# Tuning a helical minibinder against TsaE

The target is TsaE, a tRNA threonylcarbamoyladenosine biosynthesis protein from an unclassified member of Candidatus Peregrinibacteria. The site spans strands, loops and a helix, and mixes hydrophobic side chains with charged ones.

Target sequence, possibly one domain of the protein: MPILISHCTQQTFELGKQLGLKLKPGNLVCLYGDLGAGKTVLTQGIAAGLGIDPQKIKSPTFVFARDYPLKKGRFYHLDLYRIEGKVSWQGLGLEEILGNPENICVIEWADRIQDDLPKKRIEVRIEGRGEGKRKIVIK

Starting binder, 73 residues: GREAEIARLEGRLARLQARHQALIAQYEDADRRHEAGDPTVTRATLQSLLKQIVATFFQIGRTRWRLRKVREQ

Backbone model:
């Protein structure tokens, strides 16, 4: 289980980019960490590694979810920060998106739909460590 | 091919996209009113709208995928 230390926003972005370069269609990344921990910066890096303009990746907004074309399939970015409590999404299309072998998905605040997540997933936890530092654990 | 099925899925996709945009607009308005202290807009109101936005987004994704598969036949 790798533990990585980022010393600044640019290193967090670069770690995301290295993860994005390794992602394959069908992969799901679940991001965990407190507000302001760097999840969106990491997601911007992941997007860059996938060949998507990182400036298109925005902080949580009222739309909460965006999707972007890949060469085959789509990249989905969900941010569930504003969803309170645990919610079941079975039968609503979530399983088709997350289980689609052509898609790559990144979910911020994934614990909000924990019971609906596929067992096969990459879990990334980001913790602030002061002075711009982040502890990043990938499982 | 399946011209009628393609037309049906395109119609469904358009309706879902319109509903998604309408739900986002409703959420933005409700959020502004909640922040302003409007007592008719509660946290439960906001949460219901967010959950509908999420569900509609998933249905759009599912519909797009099915449409692509039918077109590739």
């Amino acid at each position: 289980m790798p533990i990585l230390i980022s010393h600044c926003t640019q290193q967090t972005f670069e770690l995301g980019k290295q993860l994005g370069l390794k992602l394959k269609p069908g992969n799901l990344v679940c991001l965990y960490g407190d507000l302001g921990a760097g999840k969106t910066v990491l997601t911007q890096g992941i997007a860059a590694g996938l060949g998507i303009d990182p400036q298109k990746i925005k902080s949580p907004t009222f739309v909460f979810a965006r999707d972007y074309p890949l060469k085959k399939g789509r990249f989905y970015h969900l941010d569930l920060y504003r969803i309170e409590g645990k919610v079941s999404w079975q039968g609503l299309g979530l399983e088709e998106i997350l289980g689609n072998p052509e898609n790559i998905c990144v979910i911020e605040w994934a614990d909000r739909i924990q019971d609906d997540l596929p067992k096969k997933r990459i879990e990334v936890r980001i913790e602030g460590r002061g002075e711009g530092k982040r502890k990043i654990v990938i499982k | 091919g399946r011209e009628a099925e393609i037309a049906r899925l395109e119609g469904r996709l358009a309706r879902l996209q319109a509903r998604h945009q309408a739900l986002i607009a409703q959420y933005e308005d409700a959020d502004r009113r909640h922040e302003a202290g409007d007592p008719t807009v509660t946290r439960a109101t906001l949460q219901s709208l967010l959950k509908q936005i999420v569900a509609t987004f998933f249905q759009i994704g599912r519909t797009r995928w099915r449409l692509r598969k039918v077109r590739e036949q």

The binder meets the site mainly through its second helix. All structures and outcomes here reflect a computer model's view of the interface, and none is a laboratory measurement. Each design is made from the incumbent, the best design so far, and is compared with it. Changes carry forward only when a design becomes the incumbent. Target residues are marked as such, and all others are the binder's.

## The middle of the second helix

A55 only grazes the target, while F58 rests against target L78, W89, L92, G93, L94 and I97. What does A55→R/F58→G do?

The pair is predicted to be neutral, and the incumbent stays. G58 loses nearly all that packing, but R55 hydrogen-bonds to the backbone of target G91, and V54 and F57 reach parts of the vacated patch. These gains may offset the missing ring.

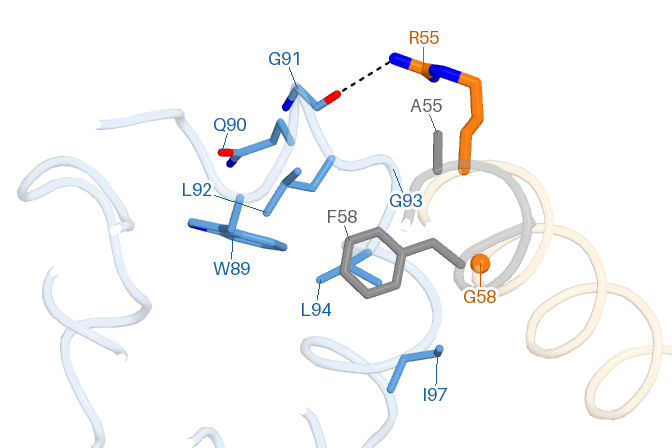
A55→R/F58→G near target W89, G91, L92 and I97, with old side chains gray, new ones orange and target residues blue. These views use one predicted model apiece and draw its polar contacts as dashes; the text counts only contacts that most of the models share.

K51 lies against target W89, and I53 against target F64. How does K51→R/I53→A fare?

This design is a better predicted binder and becomes the incumbent. R51 keeps the old contact, adds target V87 and hydrogen-bonds to the backbone of target E84. A53 has no lasting contact, and I24 now meets target F64. Either arginine's reach or the room left by alanine could be responsible.

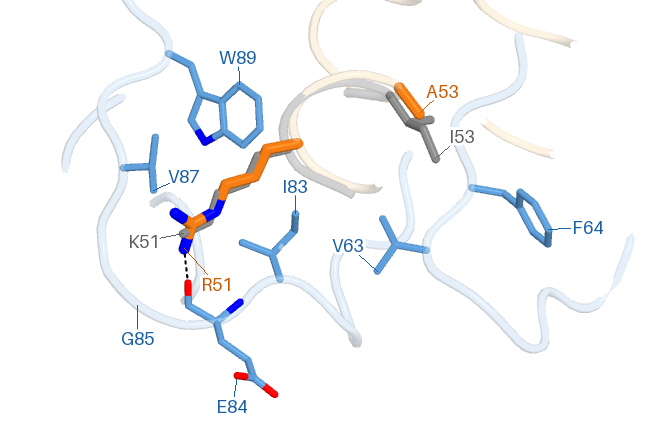
K51→R/I53→A with target F64, E84, V87 and W89.

L50 sits against target R82 and I83. What happens with L50→F/R51→Q, which also replaces the arginine touching target E84, V87 and W89?

The design is less likely to bind, by the model. F50 adds target F64, but Q51 has no stable partner and Q47 loses its hydrogen bonds to the backbone of target R82 and E84. The lost bonds may outweigh the added packing.

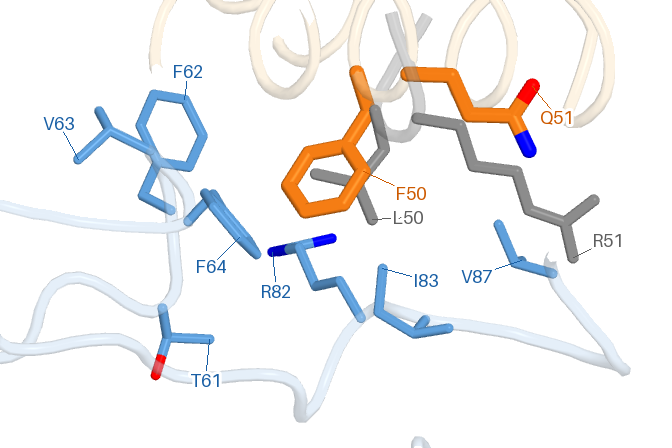
L50→F/R51→Q beside target F64, R82, I83 and V87.

F58 occupies the patch around target L78, W89, L94 and I97. What comes of F58→W?

The change is predicted to be deleterious. W58 covers much the same surface, gaining target L92 but losing target W89. Since glycine is tolerated here alongside R55, the trouble may be fitting a larger ring more than losing a contact.

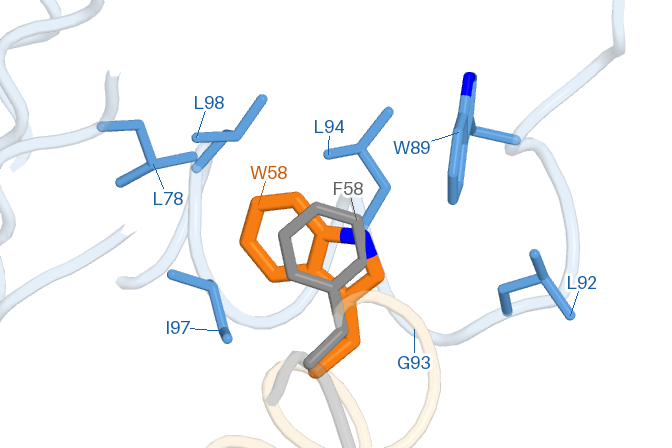
F58→W among target L78, W89, L92 and I97.

## Along the strands and their flanking loops

R51 reaches target E84, V87 and W89, while R64 forms a salt bridge with target D67 near the like-charged target R74. What is the effect of R51→K/R64→K?

It is predicted to be neutral, so both arginines stay. K51 retains the backbone hydrogen bond and K64 the salt bridge, suggesting that lysine can do much the same work.

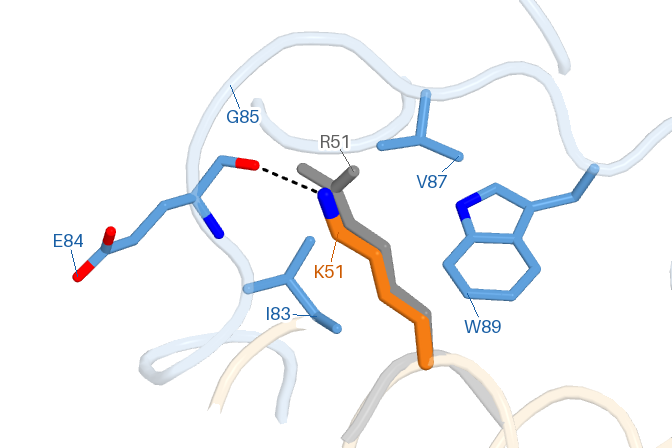
R51→K with target I83, E84, V87 and W89.

F57 lies across target A65, R66, D67 and Y76, and R68 bonds to target K72 and E102. How does F57→V/R68→D compare?

It is a poorer predicted binder. V57 touches only target A65, and D68 holds neither of arginine's partners. Both the reduced strand coverage and a negative charge near target E102 could contribute.

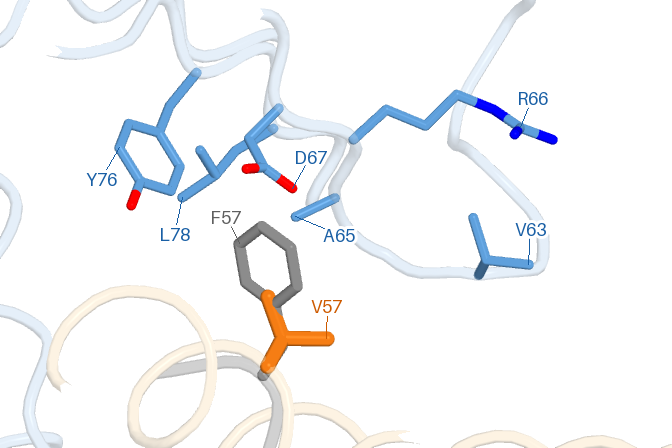
F57→V facing target A65, R66, D67 and Y76.

V54 touches just target W89. What follows from V54→F?

The design is far more likely to bind, by the model, and becomes the incumbent. F54 reaches target F64, A65, L80 and I83 as well as target W89. The ring probably fills a hydrophobic hollow that valine leaves mostly empty.

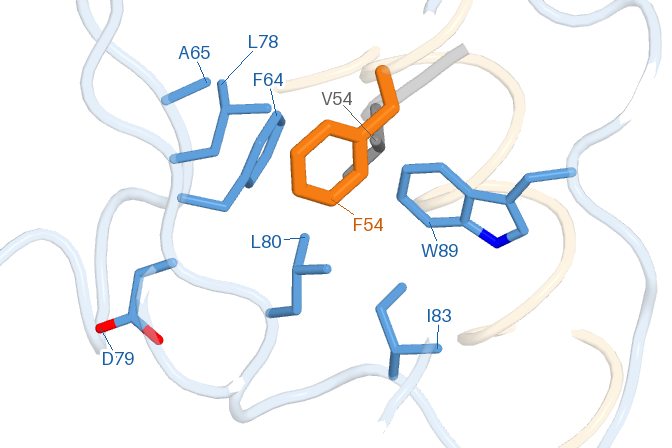
V54→F among target F64, A65, L80, I83 and W89.

R64 still pairs with target D67, and R68 with target E102 and the backbone of target K72. Where does R64→K/R68→S lead?

The pair is predicted to be beneficial and is carried forward in a new incumbent. K64 keeps arginine's contacts, while S68 makes no lasting ones. The contacts do not explain the gain, and neither change is tested alone.

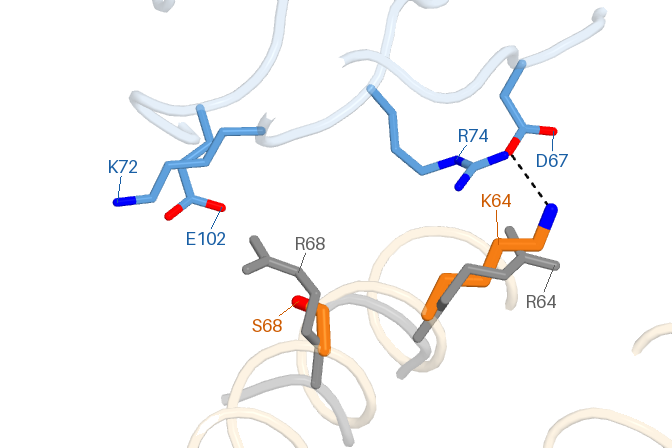
R64→K/R68→S near target D67, K72, R74 and E102.

## Across the target's helix and strands

R62 forms a salt bridge with target E96. What does R62→N do?

The design is about as likely to bind, by the model, and R62 stays. N62 hydrogen-bonds to target E96 and the backbone of target G93, and touches target I97. These contacts plausibly compensate for the lost charge pair.

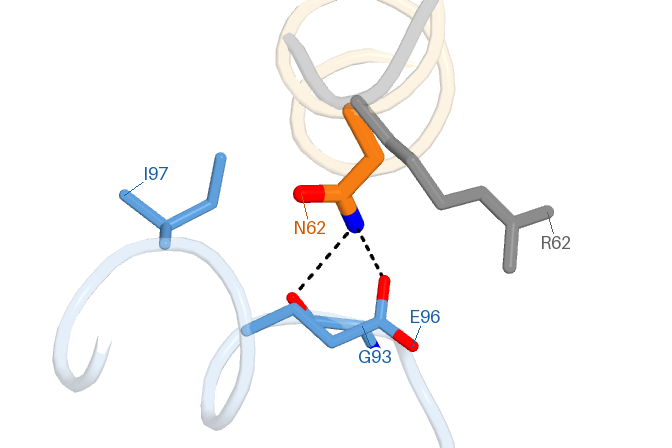
R62→N beside target G93, E96 and I97.

F57 now spans target A65, R66, D67, Y76 and L78, while W65 leans on target N100. How does F57→L/W65→F turn out?

It is a far poorer predicted binder. F65 still meets target N100, but L57 touches only target F64 and A65, and F58 loses target L78. The contacts point toward position 57, where leucine may be a poor substitute for a flat ring.

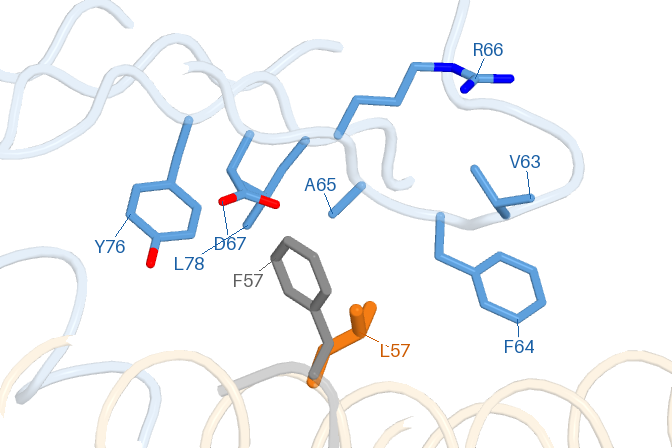
F57→L with target F64, A65, D67, Y76 and L78.

What if F57→Q alone puts a polar side chain on those same five strand residues?

The change is predicted to be deleterious. Q57 touches target A65 and hydrogen-bonds to target D67, but gives up the other three. One hydrogen bond apparently cannot replace the ring's broad packing.

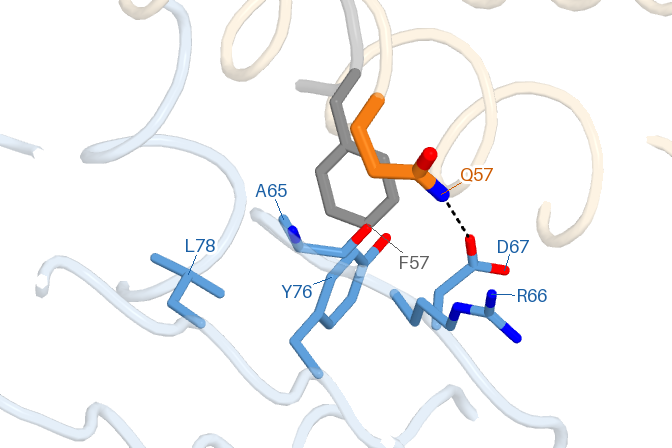
F57→Q facing target A65, D67, Y76 and L78.

## The loop around target W89

In the incumbent, R51 touches target V87 and A55 touches target L92. What is the result of R51→K/A55→G?

The pair is predicted to be neutral and is not kept. G55 only brushes target L92, but K51 moves onto that residue, perhaps making up for the missing methyl group.

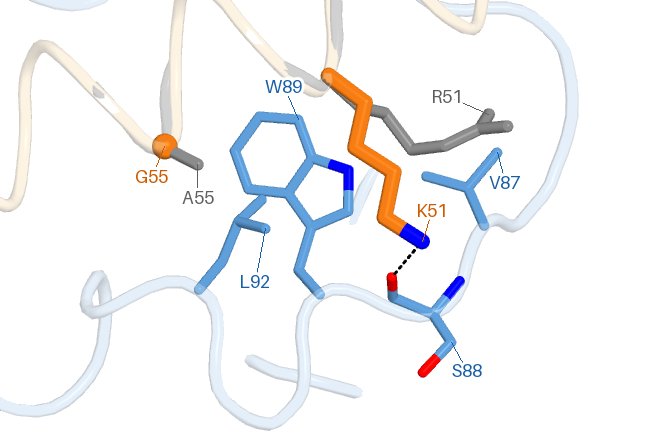
R51→K/A55→G near target V87, W89 and L92.

Q47 hydrogen-bonds to the backbone of target R82 and E84 and lies against target I83. How does Q47→Y fare?

It is neither a better nor a poorer predicted binder, so Q47 remains. Y47 rests on target V87 and hydrogen-bonds to target W89, seemingly trading one hold on the loop for a comparable one.

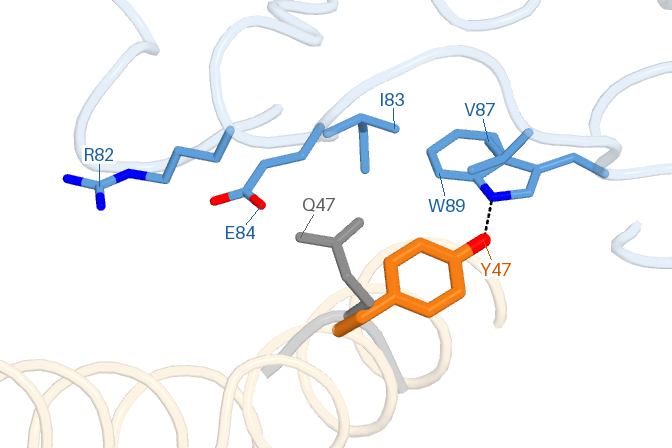
Q47→Y with target R82, E84, V87 and W89.

## The strand face and the rim near target N100

With F57 on the strands and W65 on target N100, what does F57→Q/W65→F do?

The design is less likely to bind, by the model. Q57 again meets only target A65 and D67, while F65 shifts to target G73, R74 and E102. The outcome resembles that of F57→Q alone, so the missing ring at 57 is the likely cause.

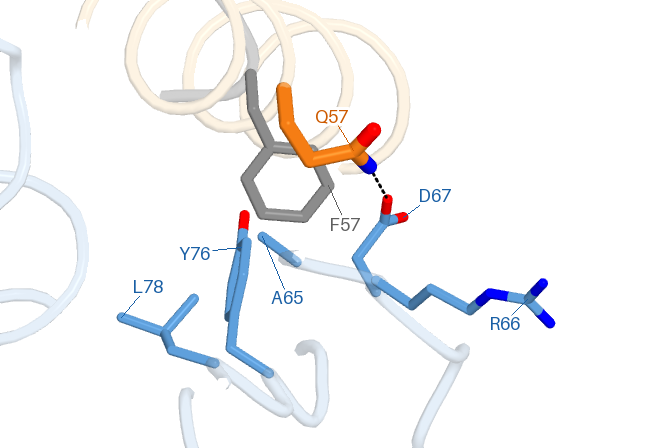
F57→Q beside target A65, R66, D67 and Y76.

H20, on the first helix, has no regular target partner, whereas F57 covers the strands. What comes of H20→L/F57→N?

The pair is predicted to be strongly deleterious. L20 also finds no partner. N57 hydrogen-bonds to the backbone of target V63 but keeps only target A65 among the ring's contacts. Lost packing probably matters most, though an indirect effect of L20 cannot be excluded.

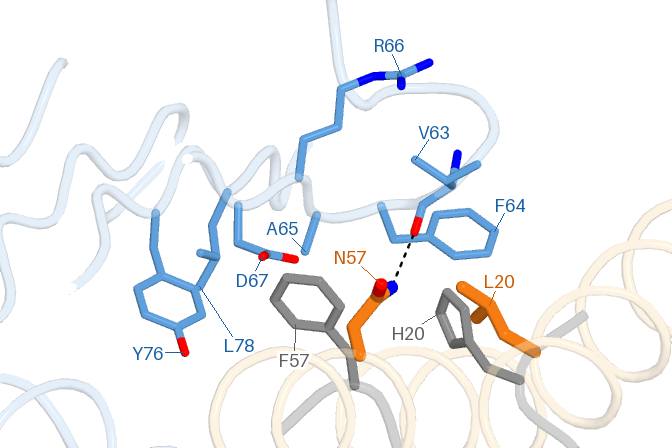
H20→L/F57→N with target V63, F64, A65 and Y76.

A55 touches target L92, and W65 touches target N100. How does A55→W/W65→S compare?

It is a poorer predicted binder. W55 gains no new partner for its bulk, S65 hardly reaches target N100, and K69 loses its salt bridge to target E102. Crowding at 55 or a looser rim could each explain this.

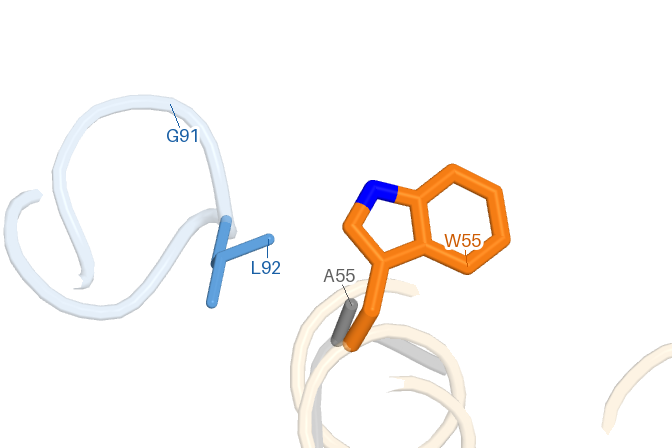
A55→W beside target G91 and L92.

What happens when W65→F alone replaces the ring on target N100?

The change is predicted to be neutral, and W65 stays. F65 keeps the same contact, so a smaller ring seems sufficient. This supports the inference that position 57 drives the losses in both earlier designs containing F65.

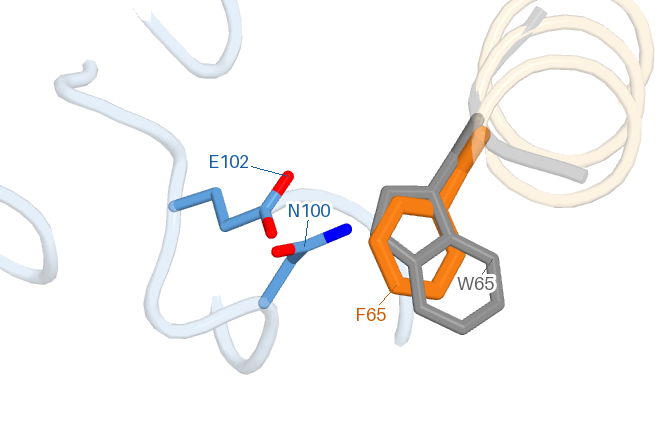
W65→F near target N100 and E102.

## The whole interface

The best design carries K51→R/I53→A/V54→F/R64→K/R68→S. It is a far better predicted binder than the starting design, and the model is confident in its interface.

Final sequence: GREAEIARLEGRLARLQARHQALIAQYEDADRRHEAGDPTVTRATLQSLLRQAFATFFQIGRTKWRLSKVREQ

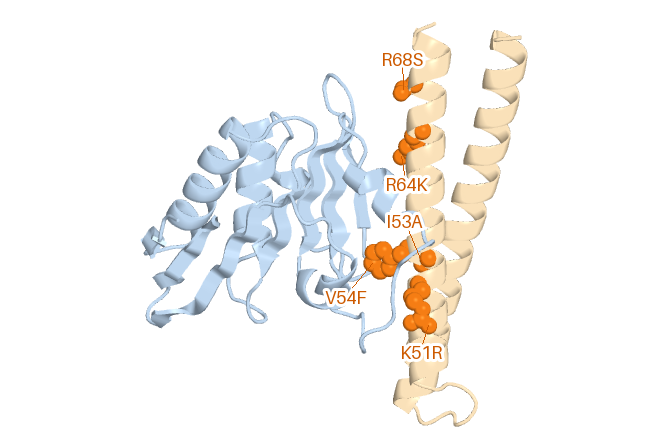
The final complex, with the target pale blue, the binder pale orange and side chains that differ from the start as orange spheres.

The predictions favor an aromatic core on the second helix. The clearest preferences are phenylalanine at 54, among target F64, L80, I83 and W89, and phenylalanine at 57, across the strands. F58 covers the neighboring hydrophobic patch, although its loss is tolerated together with A55→R.

Around this core, the favored design holds the target's loop with Q47, L50 and R51, and pairs R43, R62, K64 and K69 with target E84, E96, D67 and E102, respectively. The edges appear more forgiving, accepting tyrosine at 47, either arginine or lysine at 51 and 64, asparagine at 62 and phenylalanine at 65. Small side chains suffice at 53 and 68.

The predictions argue against smaller aliphatic or polar residues at 57 and against tryptophan at 58. They also disfavor L50→F/R51→Q and A55→W/W65→S, pairs that add bulk at one position while giving up contacts at another.